Q: An arginine sits on a helix of our target, a CFEM domain-containing protein from Hypocreomycetidae fungi, where a nanobody's CDR3 loop meets it.

The target: MHLTAAIVAFCAIAVSAQDLGGLPECAKPCFIDNFPKSGCSNPNDYSCLCQSKNYIEAVTGCVVQKCQGTDLLDARQWAAEKCKAAGHPI

The starting nanobody: QVQLVESGGGVVQAGGSLRLSCAASGSTDSIFWYAWYRQAPGNVRRLVAAILVEDGLTNYEDSVRGRFTISRDNAENTVSLQMNSLKPEDTAIYYCNVNLGPRSLFSLDDSWGQGTQVTVSS

How should I read what follows?

A: The structures are computed, and so is every verdict on binding drawn from their interfaces; nothing is measured. That arginine is Arg76, and numbering is sequential along each chain, without an antibody scheme. Swaps are always in the binder, and the residues they touch are the target's. Each step is compared with the current lead, the best design so far.

Q: We begin with tryptophan 33 to methionine in CDR1 and leucine 105 to isoleucine in CDR3. Trp33 rests on Arg76; Leu105 touches Thr60, Val63, Ala75 and Arg76.

A: The pair is predicted to strengthen binding and becomes the current lead. Met33 lies against Val64, while Ile105 loses Ala75 but keeps the rest, including a backbone hydrogen bond to Thr60. Better nonpolar fit may contribute, though this step cannot separate the swaps.

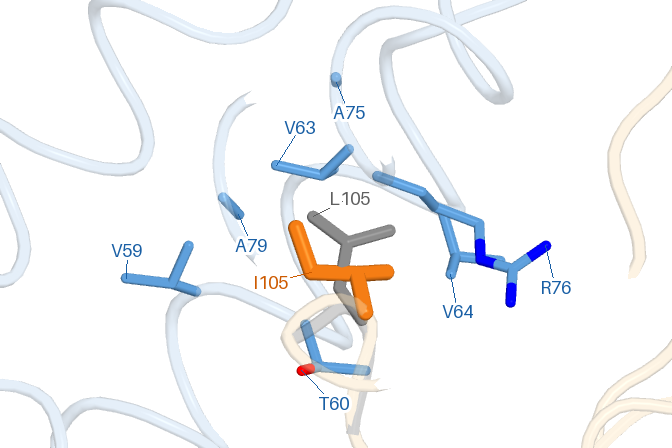
Leucine 105 to isoleucine near Thr60, Val63 and Arg76, with the old side chain gray, the new orange and target residues blue. In every panel, a dashed line is a polar contact in that particular model; the description keeps to bonds found in a majority of the models.

Q: In CDR2, what about aspartate 55 to asparagine with leucine 57 to lysine? Asp55 has no stable contact, and Leu57 grazes Gln65.

A: They are predicted to weaken binding, so the lead stands. Asn55 stays free and Lys57 leans on Gln65, which leaves the decline unexplained.

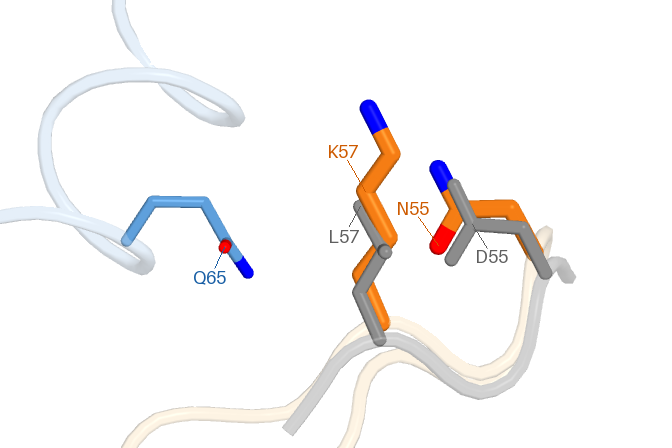
Aspartate 55 to asparagine and leucine 57 to lysine, with Gln65.

Q: And asparagine 59 to aspartate? This CDR2 residue hydrogen-bonds to the backbone of Val64 and Cys67.

A: Predicted binding weakens sharply, with no reliable placement of the binder. Aspartate lacks the amide's hydrogen-bond donor and would probably face backbone oxygens with a negative charge.

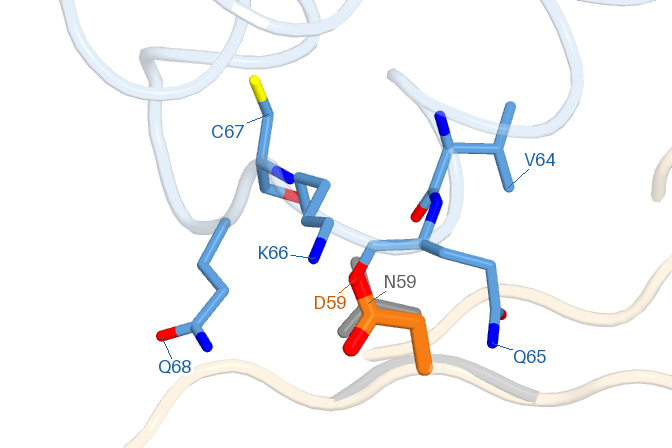
Asparagine 59 to aspartate, laid onto the earlier pose, beside Val64, Gln65 and Cys67.

Q: In CDR3, take serine 107 to glutamate and leucine 108 to isoleucine. Ser107 hydrogen-bonds with Arg76 and Ile90; Leu108 covers Arg76, Gln77 and Ala80.

A: Together they are expected to weaken binding. Ile108 keeps those neighbors, but Glu107 merely rests on Ile90. Losing serine's hydrogen bonds is a plausible cause.

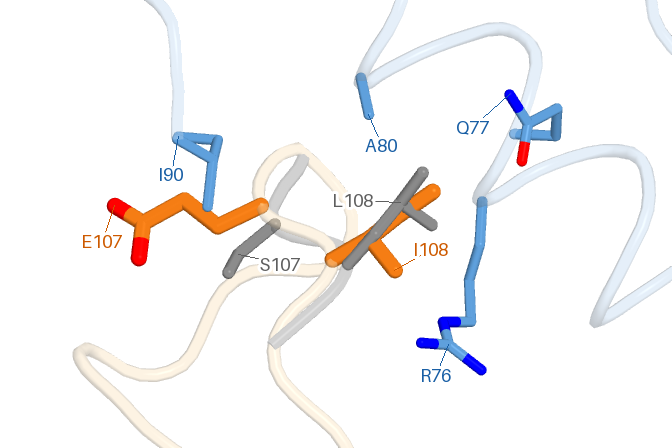
Serine 107 to glutamate and leucine 108 to isoleucine, near Arg76, Ala80 and Ile90.

Q: What of serine 104 to glycine? It only brushes Ile56, Thr60 and Ile90.

A: This is predicted to strengthen binding, giving a new lead. Gly104 touches little, but binder Arg103 trades a salt bridge with target Glu57 for contacts with His88 and Pro89, and binder Ile105 reaches target Phe31. Glycine's flexibility may let the loop settle differently.

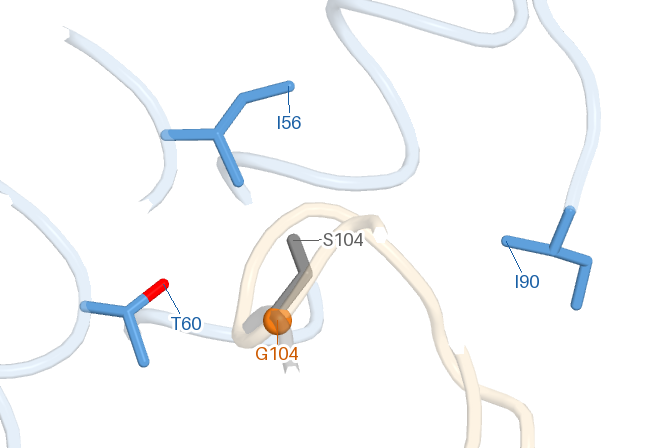
Serine 104 to glycine, with Ile56, Thr60 and Ile90.

Q: Suppose we combine glycine 104 to isoleucine with leucine 108 to isoleucine. Gly104 skims Ile56 and Thr60; Leu108 touches Arg76, Gln77, Ala80 and Ile90.

A: Binding is predicted to weaken greatly, and no dependable pose emerges. Branching at 104 could strain the loop, but the other swap may share the blame.

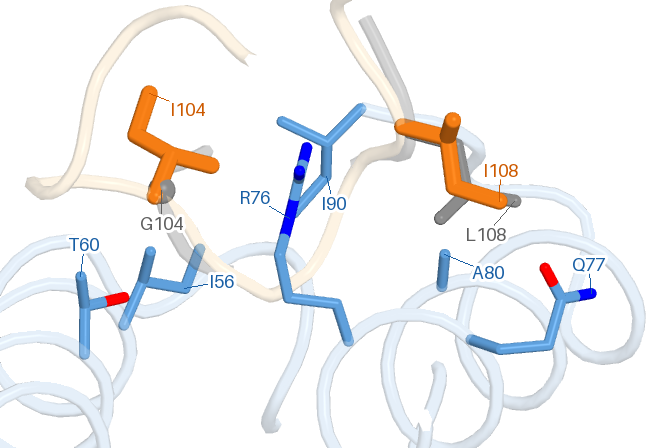
Glycine 104 to isoleucine and leucine 108 to isoleucine, near Ile56, Thr60 and Arg76.

Q: How about leucine 57 to phenylalanine with asparagine 99 to arginine? Leu57 lies on Gln65, and Asn99, in CDR3, hydrogen-bonds to Arg76.

A: The prediction is much weaker binding, with the binder's position uncertain. Arg99 would bring a positive charge near target Arg76, and the ring at 57 may fit poorly too.

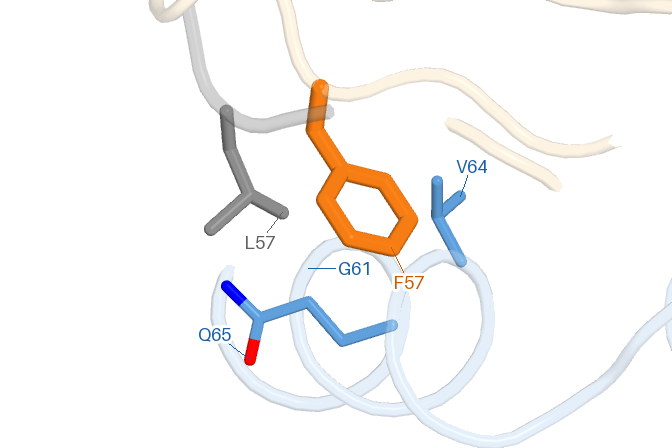
Leucine 57 to phenylalanine, near Gly61, Val64 and Gln65.

Q: Phenylalanine 32, in CDR1, sits against Thr60. What does phenylalanine 32 to glutamine do?

A: It is predicted to weaken binding markedly. Gln32 finds no lasting partner, and binder Leu52 leaves target Val64. The ring probably supplies nonpolar cover and steadies nearby loops.

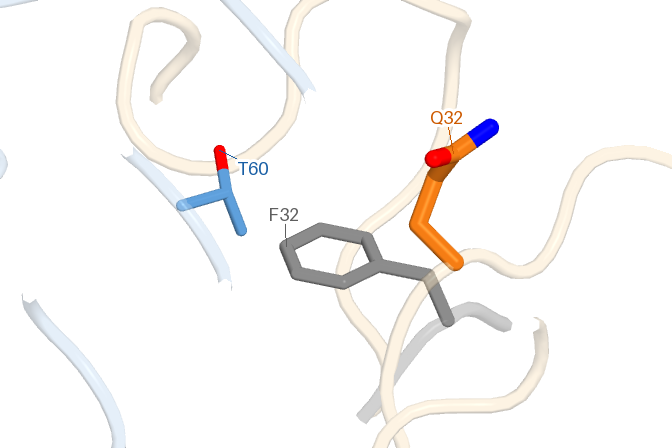
Phenylalanine 32 to glutamine, with Thr60.

Q: Consider glycine 104 to aspartate with phenylalanine 106 to leucine. Gly104 hardly touches anything, while Phe106 nestles among Phe31, Tyr55, Ile56, Val59, Ala79 and Cys83.

A: Much weaker binding is predicted, without a trustworthy pose. Leucine may underfill that hydrophobic pocket, aspartate may disturb the loop, or both.

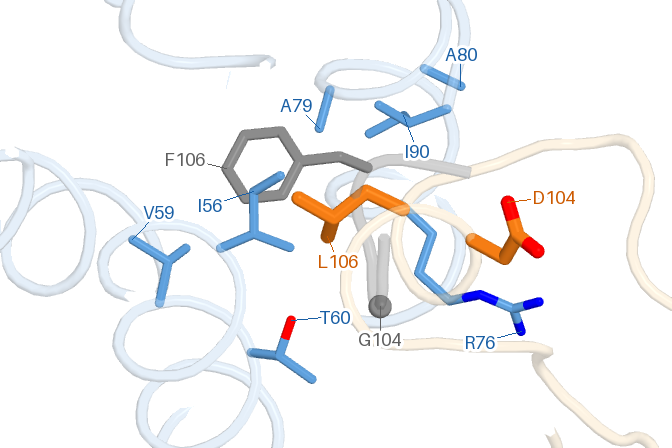
Glycine 104 to aspartate and phenylalanine 106 to leucine, near Ile56, Val59 and Ala79.

Q: And proline 102 to aspartate, where the CDR3 proline just grazes Ile56?

A: That swap is predicted to strengthen binding and joins the lead. Asp102 also only grazes Ile56, and binder Asp62 loses a hydrogen bond to target Gln68, so the contacts don't explain the gain.

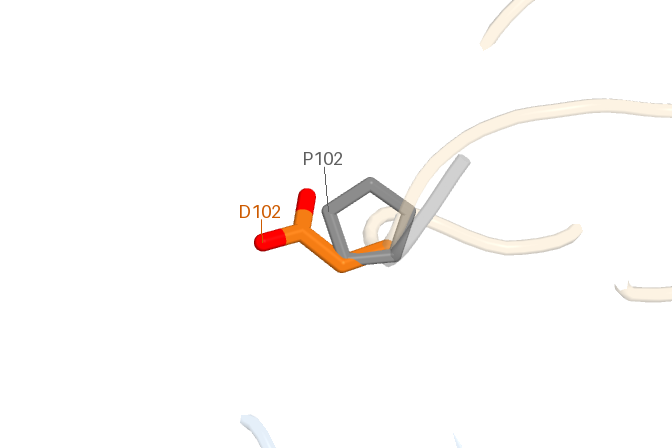
Proline 102 to aspartate, with no target residue close enough to draw.

Q: What about phenylalanine 106 to serine? The ring still occupies the pocket around Phe31, Val59 and Ala79.

A: Predicted binding weakens drastically, and the binder cannot be placed with confidence. A small polar side chain would leave the pocket empty, suggesting that the ring is an anchor.

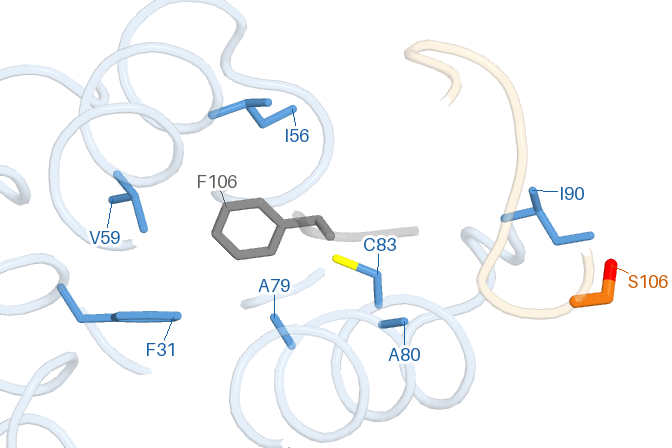
Phenylalanine 106 to serine, laid onto the earlier pose, among Phe31, Val59, Ala79 and Cys83.

Q: Now take leucine 57 to asparagine and aspartate 109 to asparagine. Leu57 meets Gln65; Asp109, in CDR3, brushes Arg76.

A: These are predicted to weaken binding substantially. Neither asparagine holds a contact, and the binder's framework loses hydrogen bonds to target Gln68 and Gly69. Lost packing at 57 or lost charge near Arg76 could be responsible.

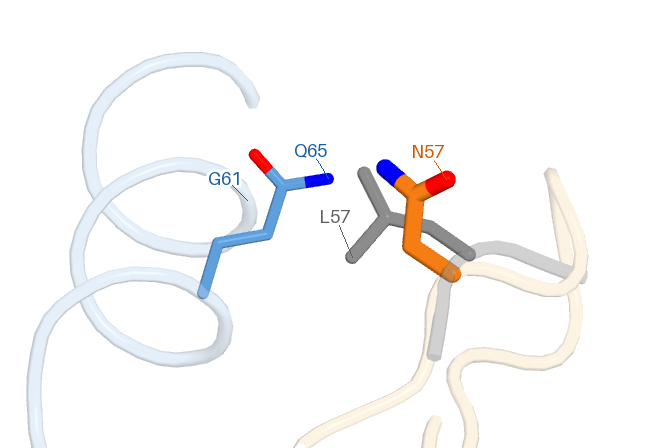
Leucine 57 to asparagine, near Gly61 and Gln65.

Q: How do leucine 52 to glycine and isoleucine 105 to leucine fare? Leu52, in CDR2, rests on Val64; Ile105 touches Phe31, Thr60, Val63 and Arg76.

A: They greatly weaken predicted binding, leaving no credible pose. Glycine removes cover from Val64 and leucine reshapes a nonpolar contact; either might matter.

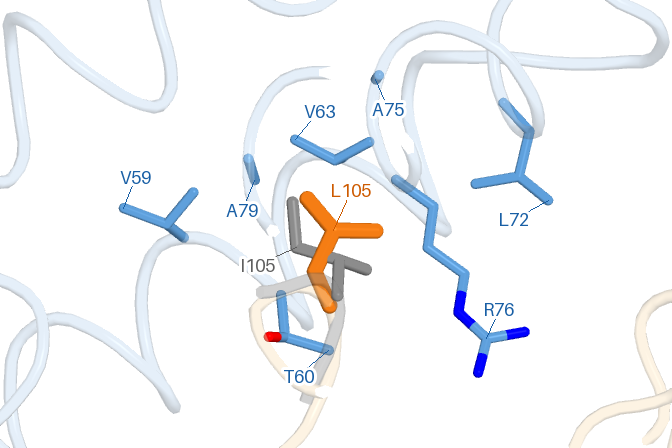
Isoleucine 105 to leucine, near Thr60, Val63 and Arg76.

Q: What about leucine 57 to tyrosine alone, again starting from its contact with Gln65?

A: A large weakening of binding is predicted. Tyr57 still touches Gln65, but framework hydrogen bonds to target Gln68 and Gly69 disappear. The larger side chain may shift the binder.

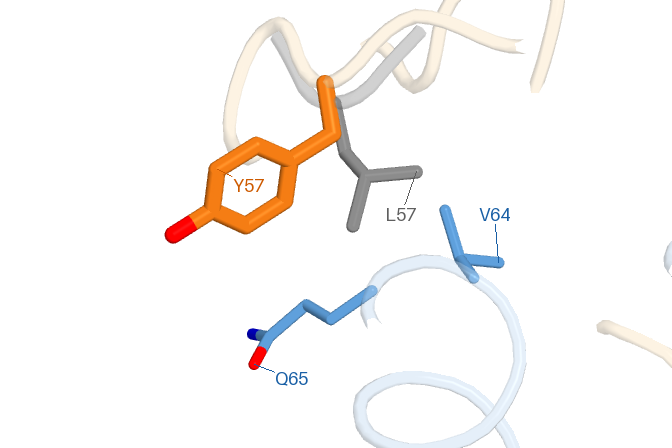
Leucine 57 to tyrosine, with the old binder laid onto the new pose, beside Val64 and Gln65.

Q: And isoleucine 105 to leucine by itself? Ile105 lies against Phe31, Thr60, Val63 and Arg76.

A: Even this is predicted to weaken binding severely. Leu105 keeps the others but misses Phe31. Isoleucine branches nearer the backbone, a shape that apparently suits this site, so it may have helped in the first step.

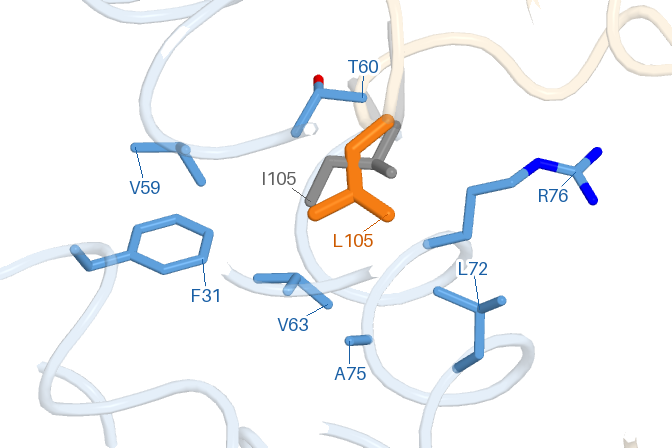
Isoleucine 105 to leucine, near Phe31, Thr60 and Val63.

Q: Consider glutamate 54 to lysine with asparagine 99 to leucine. Glu54, in CDR2, sits near the like-charged target Glu57; Asn99 now only skims Arg76.

A: Stronger binding is predicted, and both enter the lead. Lys54 forms a salt bridge with Glu57, while Leu99 scarcely touches Arg76. Turning repulsion into attraction is the likely reason, though neither swap is tested alone.

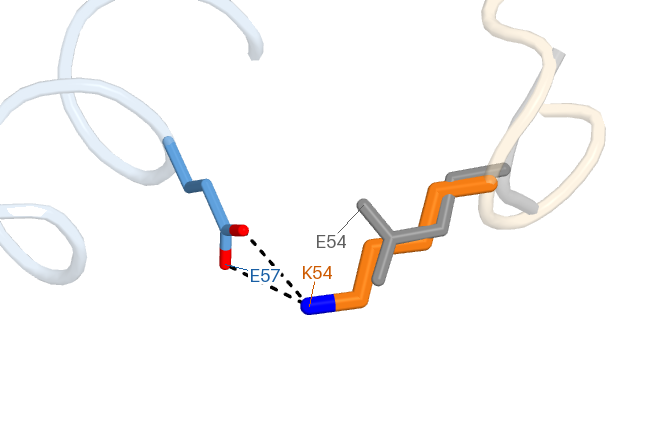
Glutamate 54 to lysine, with Glu57.

Q: What of leucine 57 to isoleucine with glycine 104 to threonine? Leu57 contacts Gln65; Gly104 brushes Ile56 and Thr60.

A: The combination is predicted to weaken binding considerably. Ile57 loses Gln65, Thr104 only grazes Thr60 and Arg76, and binder Asn59 loses part of its hold on target Val64 and Gln65. Either branched residue could be distorting its loop.

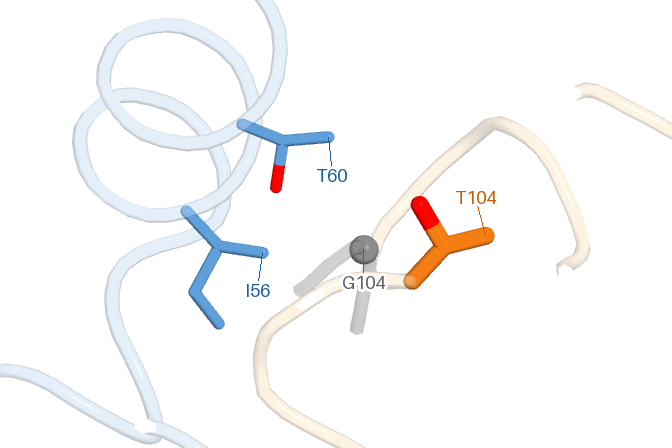
Glycine 104 to threonine, with Ile56 and Thr60.

Q: And isoleucine 105 to glutamine? Ile105 now touches Phe31, Val59, Thr60, Val63 and Arg76.

A: Predicted binding weakens steeply, with no convincing pose. Glutamine lacks isoleucine's branching and would put a polar amide on a largely nonpolar surface.

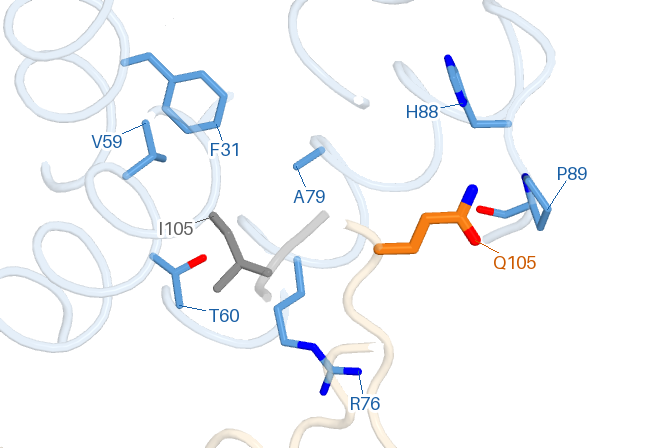
Isoleucine 105 to glutamine, laid onto the earlier pose, near Phe31, Val59 and Thr60.

Q: Which design comes out best overall?

A: The one carrying Met33, Lys54, Leu99, Asp102, Gly104 and Ile105. It is predicted to bind far more strongly than the start, with a confidently modelled interface.

Its sequence: QVQLVESGGGVVQAGGSLRLSCAASGSTDSIFMYAWYRQAPGNVRRLVAAILVKDGLTNYEDSVRGRFTISRDNAENTVSLQMNSLKPEDTAIYYCNVLLGDRGIFSLDDSWGQGTQVTVSS

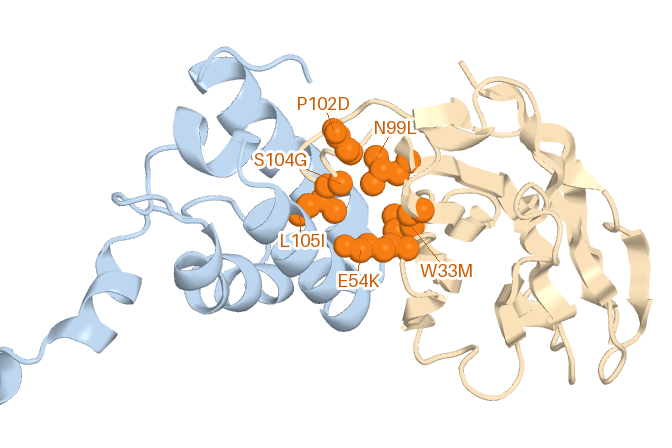
The final complex, with the target pale blue, the binder pale orange and side chains that differ from the start as orange spheres.

Q: So what does this target want from a binder?

A: The predictions favor a hydrophobic CDR3 anchor: Phe106 in the pocket lined by target Phe31, Val59 and Ala79, with Ile105 beside it and flexible Gly104 just before. Binder Ser107, Leu108 and Asp110 meet target Arg76 through a backbone hydrogen bond, packing and a salt bridge.

Elsewhere they favor binder Phe32 on target Thr60, Leu57 on target Gln65, and Asn59's amide on the target backbone from Val64 to Cys67. Met33 on target Val64 and Lys54 opposite target Glu57 look useful, though each arrives with another swap.

They argue against a small polar residue at binder position 106, leucine or glutamine at 105, glutamine at 32, aspartate at 59 and tyrosine at 57. Other replacements at 57, and larger residues at 104, also fare poorly, but only in paired swaps, so that warning is less certain.